# Designing a minibinder for a Fido domain-containing protein

The target is a Fido domain-containing protein from Candidatus Protochlamydia amoebophila.

Target sequence: MIYLSFEQIIELHDALIDKFGGLLGIRERGLLESALAAPMMAVFGVELHKTIYNKAAAYLFYIAKNHAFLDGNKRTAAAAALSFLRANGKSPKYDVEDFLEFAVSVAEGQADLDTISNYFEKICS

Starting binder: MTEQEVNVLLTPYATAMELAGETDPESLREFVESKAGFLEANGVTAEEFYVRFRARVRRNVADANSQ

All structures and binding effects here are computed rather than measured, and may be mistaken.

## Trial 1: Ala16 to Trp, Glu22 to Asp, Asp63 to Tyr

Can the binder take two new aromatic rings and a shorter acid?

Prediction: The effect is strongly negative, and no reliable bound arrangement emerges. Originally, Ala16 in the binder's first helix meets target Ala15 and Leu16, loop residue Glu22 pairs with target Lys19, and Asp63 only grazes the target. Tryptophan may crowd the helix contact, but the cause is unresolved.

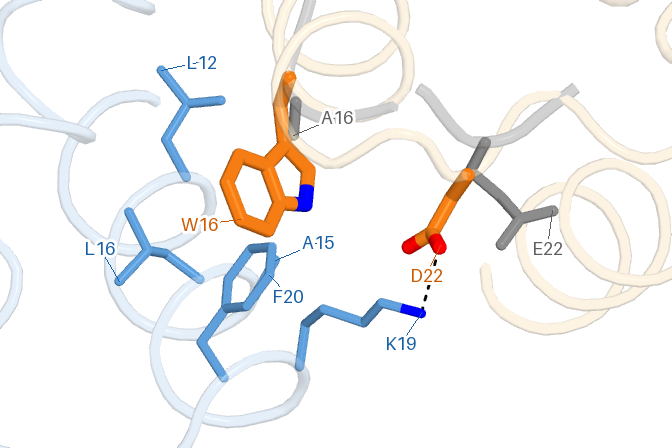
Ala16 to Trp and Glu22 to Asp near target Ala15, Leu16 and Lys19, with old side chains gray, new ones orange and target residues blue. Only one of the repeated predictions is pictured each time, with dashes for its possible hydrogen bonds; the text follows the consensus of the predictions, so the two can differ.

## Trial 2: Asp63 to Glu, Ala64 to Gly

What happens when the third helix gets a longer acid and a glycine?

Prediction: Affinity decreases. Glu63 gains a salt bridge to target Arg86. Gly64 keeps the backbone hydrogen bond to target Tyr94 but loses alanine's packing there. That loss, or glycine's flexibility, may outweigh the new charge pair.

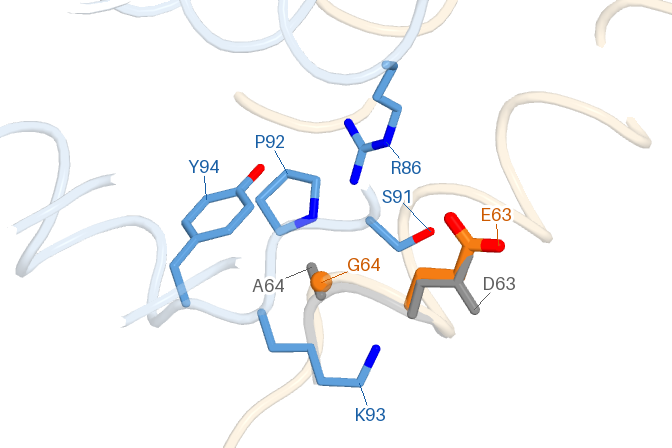
Asp63 to Glu and Ala64 to Gly beside target Arg86 and Tyr94.

## Trial 3: Val8 to Leu, Pro12 to Leu, Asp63 to Ala

How do two leucines in the first helix and an alanine in the third fare?

Prediction: Affinity increases greatly, and this becomes the working design. Binder Leu8 gives up a backbone hydrogen bond to target Gln8 but reaches target Leu4. Binder Leu12 keeps proline's contacts with target Gln8 and Leu12 and adds Ser83. Ala63 stays peripheral. Broader packing and a helix freed of proline are plausible reasons, though the substitutions share the credit.

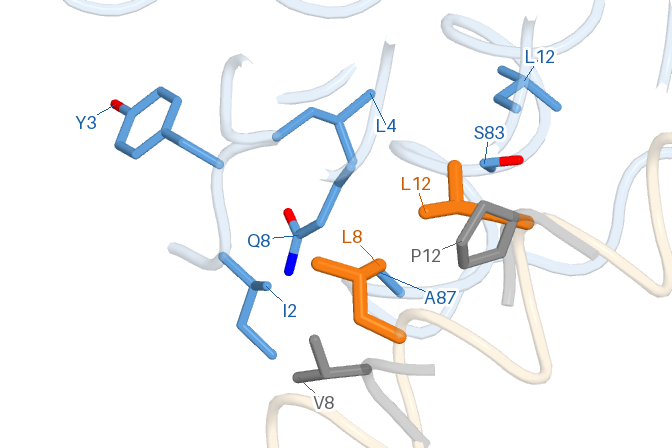
Val8 to Leu and Pro12 to Leu near target Leu4, Gln8, Leu12 and Ser83.

## Trial 4: Ala16 to Gln, Glu18 to Gln

Does the first helix suit a pair of glutamines?

Prediction: The pair is expected to hurt badly. Binder Ala16 touches target Leu16, whereas Gln16 also presses against target Leu12 and Ala15, nonpolar surroundings that may leave its amide without partners. Binder Gln18 keeps a hydrogen bond to target Tyr94, but the salt bridge to Arg86 becomes a neutral hydrogen bond. Either change could be costly.

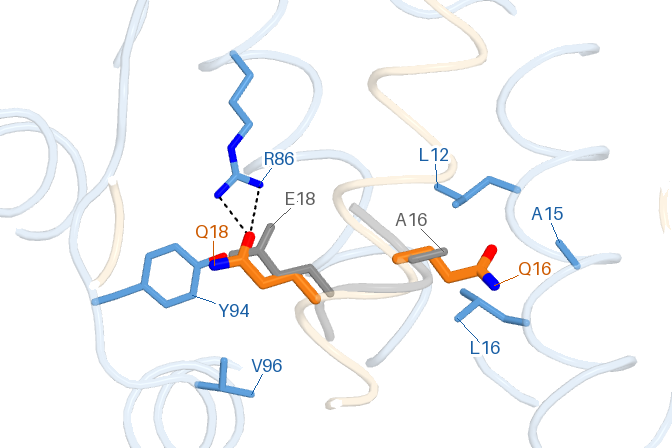
Ala16 to Gln and Glu18 to Gln with target Leu12, Leu16, Arg86 and Tyr94.

## Trial 5: Tyr13 to Lys, Met17 to Asp

Could charges opposite to those of nearby target residues serve here?

Prediction: Affinity drops sharply, with no dependable placement of the binder. In the working design, Tyr13 hydrogen-bonds to target Glu11 and covers Ala15, while Met17 lies along target Lys19. Complementary charges apparently cannot replace this packing.

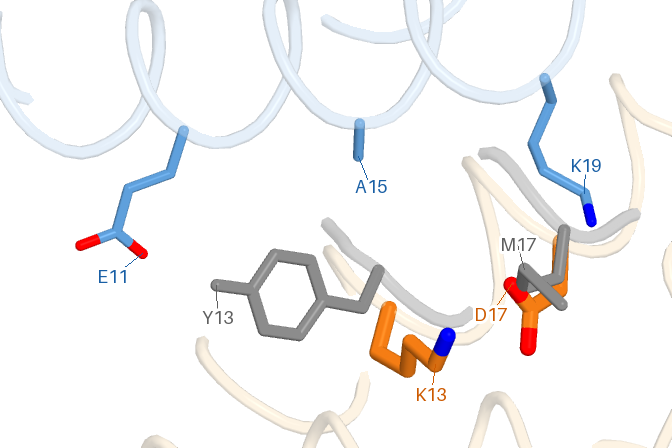
Tyr13 to Lys and Met17 to Asp near target Glu11, Ala15 and Lys19.

## Trial 6: Thr15 to Tyr, Phe38 to Asn

What if the first helix gains a ring and the second loses one?

Prediction: The effect is negative. Binder Thr15 nestles against target Ala79 and Leu82 and hydrogen-bonds to Ser83 and Arg86. Tyrosine reaches target Tyr94 but forfeits those bonds. Asn38 hardly meets target Glu11, which phenylalanine covered, and the salt bridges from binder Glu18 and Lys35 disappear. The lost polar pairings probably contribute.

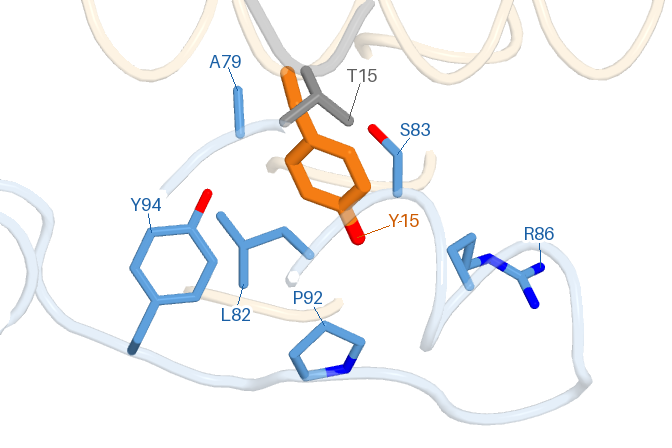
Thr15 to Tyr among target Ala79, Leu82, Ser83, Arg86 and Tyr94.

## Trial 7: Ala16 to Leu, Ala63 to Ile

Do larger nonpolar side chains improve on two alanines?

Prediction: Affinity is essentially unchanged, so the working design stays. Binder Leu16 adds target Ala15 and Lys19 to its contacts, and Ile63 settles against target Ser91. Meanwhile, binder Leu9, Leu12 and Tyr13 each lose some packing, which may cancel the gains.

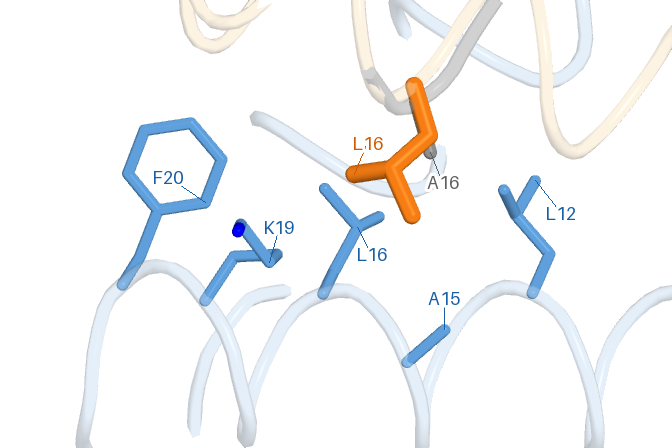
Ala16 to Leu beside target Ala15, Leu16 and Lys19.

## Trial 8: Leu9 to Tyr, Ala16 to Met

What do a tyrosine and a flexible methionine bring to the first helix?

Prediction: The effect is neutral, and neither is kept. Binder Tyr9 touches target Gln8 as well as Glu11. Met16 extends to the same target residues as glutamine did, Leu12 and Ala15. This suggests that the site accepts moderate bulk if it is nonpolar.

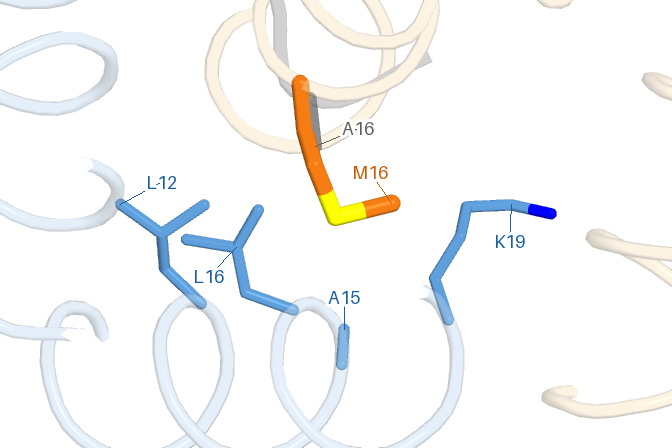
Ala16 to Met against target Leu12, Ala15 and Leu16.

## Trial 9: Asn60 to Phe, Ala63 to Glu

How does the third helix respond to a ring and an acid?

Prediction: The pair is expected to help, and both enter the working design. Binder Phe60 rests on target Arg86, as asparagine did, and Glu63 only skims target Ser91, Pro92 and Lys93. The contacts do not explain the gain. A nonpolar surface against arginine, or an acid in this positively charged neighborhood, might contribute.

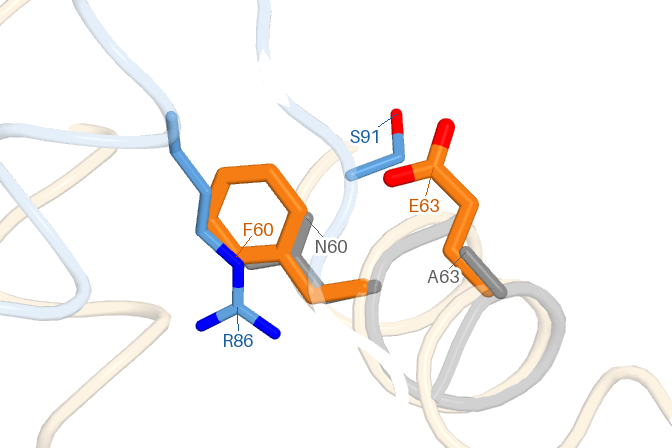
Asn60 to Phe and Ala63 to Glu near target Arg86 and Ser91.

## Trial 10: Met17 to Gly, Ala20 to Gly, Gln67 to Ala

Can the binder manage with smaller residues at these positions?

Prediction: The effect is large and negative. Gly17 loses methionine's contact with target Lys19, and Gly20 scarcely reaches target Lys19 and Phe20. Terminal residue 67 had little contact to lose. Binder Ala64 also leaves target Tyr94, and binder Lys35 loses its salt bridge. The glycines probably both remove packing and loosen the first helix.

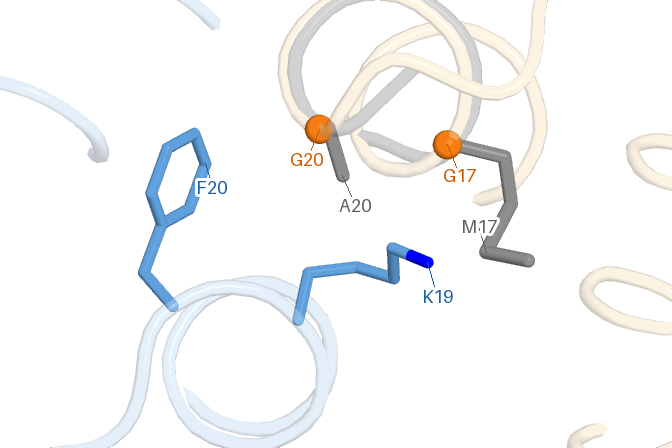
Met17 to Gly and Ala20 to Gly opposite target Lys19 and Phe20.

## Trial 11: Lys35 to Arg, Ala64 to Ser

What follows from a broader positive group and an added hydroxyl?

Prediction: Affinity holds level, and the working design stands. Binder Arg35 keeps the salt bridge to target Glu11, adds one to Asp18 and touches Ala15. Ser64 preserves alanine's packing and backbone bond with target Tyr94. An extra salt bridge may earn little when water competes for both charges.

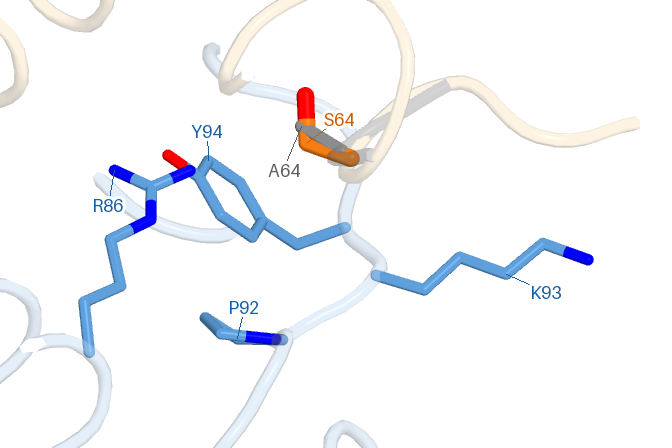
Ala64 to Ser beside target Lys93 and Tyr94.

## Trial 12: Phe60 to Ile, Glu63 to Asp

Does it matter if these third-helix residues shrink?

Prediction: The effect is negligible, so neither is adopted. Binder Ile60 still leans on target Arg86, and Asp63 now contacts target Ser91. Binder Glu18 loses its salt bridge to Arg86 but gains packing with target Tyr94. Position 60 appears not to require a ring.

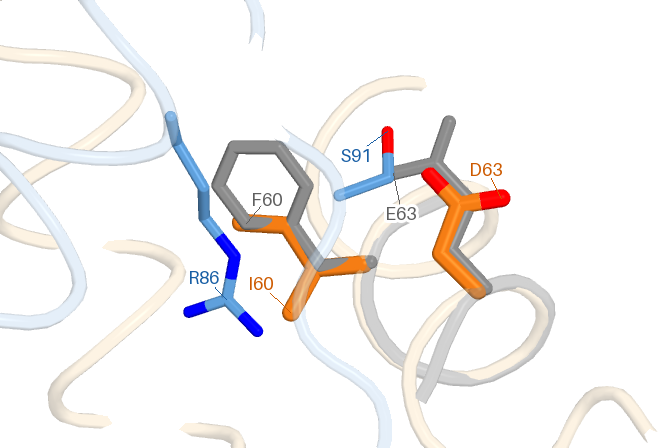
Phe60 to Ile and Glu63 to Asp near target Arg86 and Ser91.

## Trial 13: Leu9 to His, Leu12 to Ser, Glu18 to Asp

How does the first helix fare with two leucines turned polar and a shorter acid?

Prediction: Affinity barely moves, and the working design remains. Binder His9 adds contact with target Gln8, while Ser12 keeps only target Leu12. Asp18 preserves glutamate's links to target Arg86 and Tyr94. Serine's acceptance hints that removing proline mattered more in trial 3 than leucine's bulk at position 12.

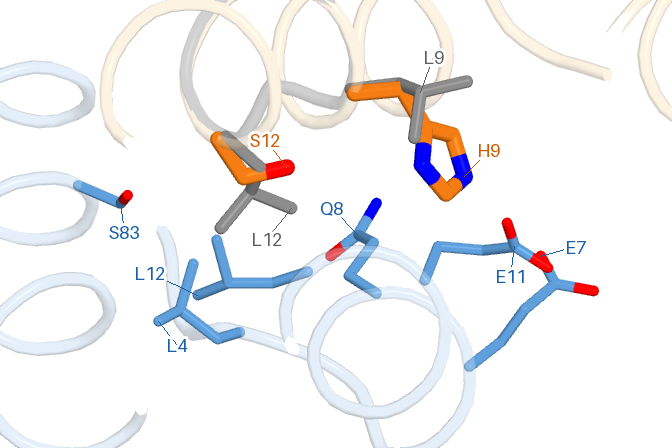
Leu9 to His and Leu12 to Ser near target Gln8, Glu11 and Leu12.

## Trial 14: Ala20 to Phe, Gln67 to Glu

What does a ring late in the first helix do alongside an acidic last residue?

Prediction: The pair is expected neither to help nor to hurt, and is set aside. Binder Phe20 keeps target Phe20 and reaches Leu16, Arg75 and Leu100, while Glu67 makes no lasting contact. Binder residues 17, 20 and 22 all lose packing against target Lys19, possibly offsetting the gain.

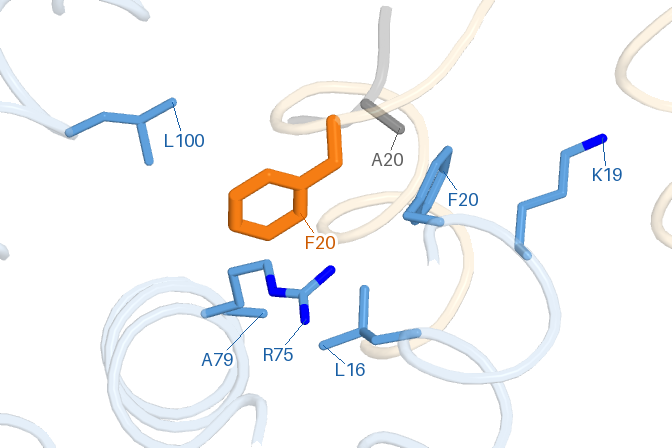
Ala20 to Phe among target Leu16, Phe20, Arg75 and Leu100.

## Trial 15: Tyr13 to Lys, Ala20 to Leu

What happens when lysine at 13 comes with leucine at 20?

Prediction: Affinity decreases steeply. Binder Lys13 hydrogen-bonds to the backbone of target Glu11, without a salt bridge or tyrosine's packing. Leu20 keeps alanine's contacts and adds target Leu16. Since position 20 accepts phenylalanine and both Lys13 designs fare poorly, losing tyrosine is the likelier cause.

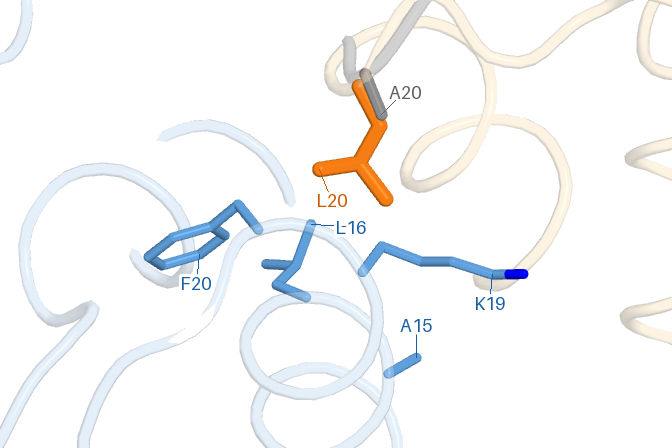
Ala20 to Leu beside target Leu16, Lys19 and Phe20.

## Trial 16: Leu8 to Phe, Gln67 to Ile

Does more nonpolar surface near each end of the binder make a difference?

Prediction: Affinity stays about the same, and so does the working design. Binder Phe8 spreads beyond target Leu4 and Gln8 to Ile2, Ser83 and Ala87, while binder Leu12 loses Ser83. Ile67 finds no stable partner. The ring may partly take over its neighbor's role.

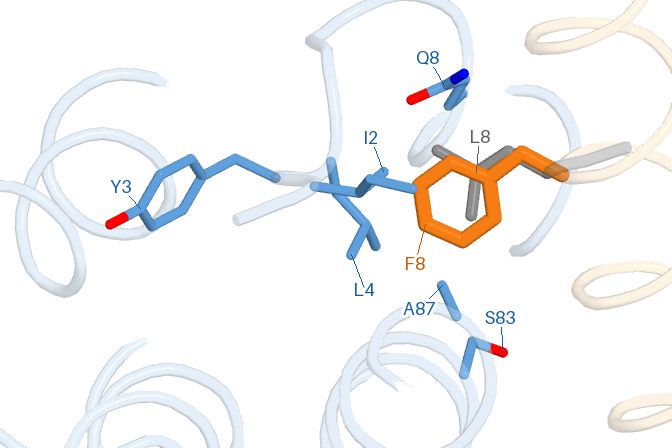
Leu8 to Phe among target Ile2, Leu4, Gln8, Ser83 and Ala87.

## Trial 17: Glu18 to Gln, Phe60 to Val

How do a neutral amide and a smaller nonpolar residue fare around target Arg86?

Prediction: There is no appreciable effect, and neither is carried forward. Binder Gln18 loses the salt bridge to Arg86 but still hydrogen-bonds to target Tyr94. Val60 maintains contact with Arg86. The charge at 18 seems dispensable, which points to Gln16 as the main problem in trial 4.

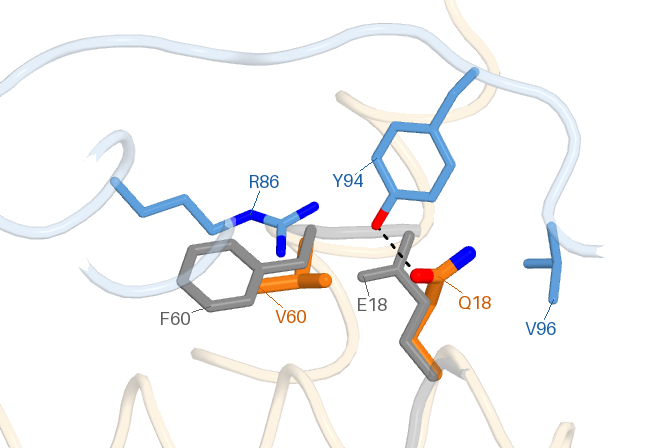
Glu18 to Gln and Phe60 to Val near target Arg86 and Tyr94.

## Trial 18: Glu5 to His, Ala64 to Ile

What comes of an early histidine and a branched residue at 64?

Prediction: Affinity is little changed, leaving the working design in place. Binder His5, like glutamate, only brushes target Gln8. Ile64 retains packing with target Tyr94 but loses the backbone hydrogen bond. Together with the glycine and serine trials, this suggests that having a side chain here matters more than that bond.

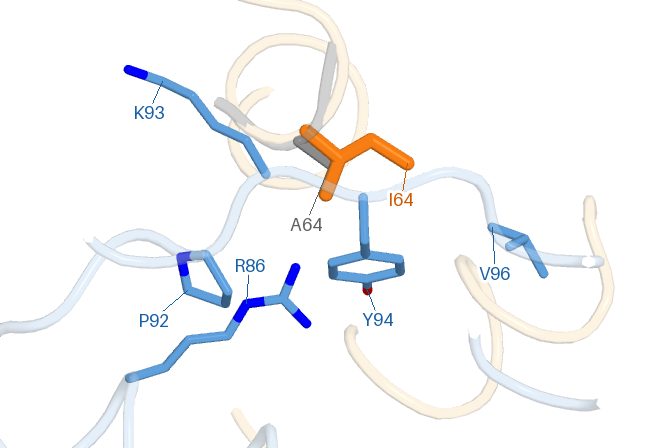
Ala64 to Ile beside target Lys93, Tyr94 and Val96.

## The final design

The best design comes from trial 9 and carries Val8 to Leu, Pro12 to Leu, Asn60 to Phe and Asp63 to Glu. Its predicted affinity is far above that of the starting binder, and its interface is modelled with confidence.

Final binder: MTEQEVNLLLTLYATAMELAGETDPESLREFVESKAGFLEANGVTAEEFYVRFRARVRRFVAEANSQ

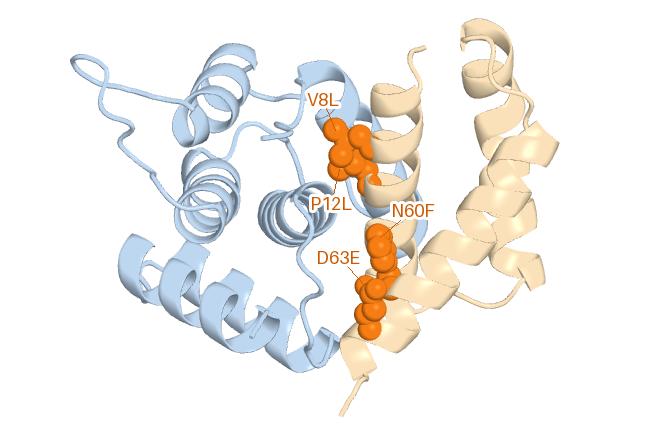
The whole final complex, with the target pale blue, the binder pale orange and side chains that differ from the start as orange spheres.

## What this target wants from a binder

The predictions favor an intact first helix carrying most of the interface. Leucine or phenylalanine at binder position 8 covers target Leu4 and Gln8, and leucine suits position 12, though serine is tolerated. Tyr13 appears important against target Glu11 and Ala15, and the small Thr15 offers hydrogen bonds to target Ser83 and Arg86. Binder positions 16, 17 and 20 favor nonpolar side chains along target Leu16, Lys19 and Phe20, with alanine sufficient at 16 and 20. Binder position 18 accepts an acid or amide that bonds to target Tyr94. Binder Leu19, against target Ala79, Leu82 and Val96, is never varied.

In the supporting helices, the predictions favor a positive residue at 35 and phenylalanine at 38 near target Glu11, a nonpolar residue at 60 against target Arg86, and a side chain at 64 against target Tyr94.

The binder substitutions to avoid, each seen only in combination, are lysine at 13, tyrosine at 15, glutamine or tryptophan at 16, aspartate at 17, and glycine at 17, 20 or 64. Extra contacts alone often leave predicted affinity unchanged, so the predictions favor preserving the existing fit over simply adding bulk.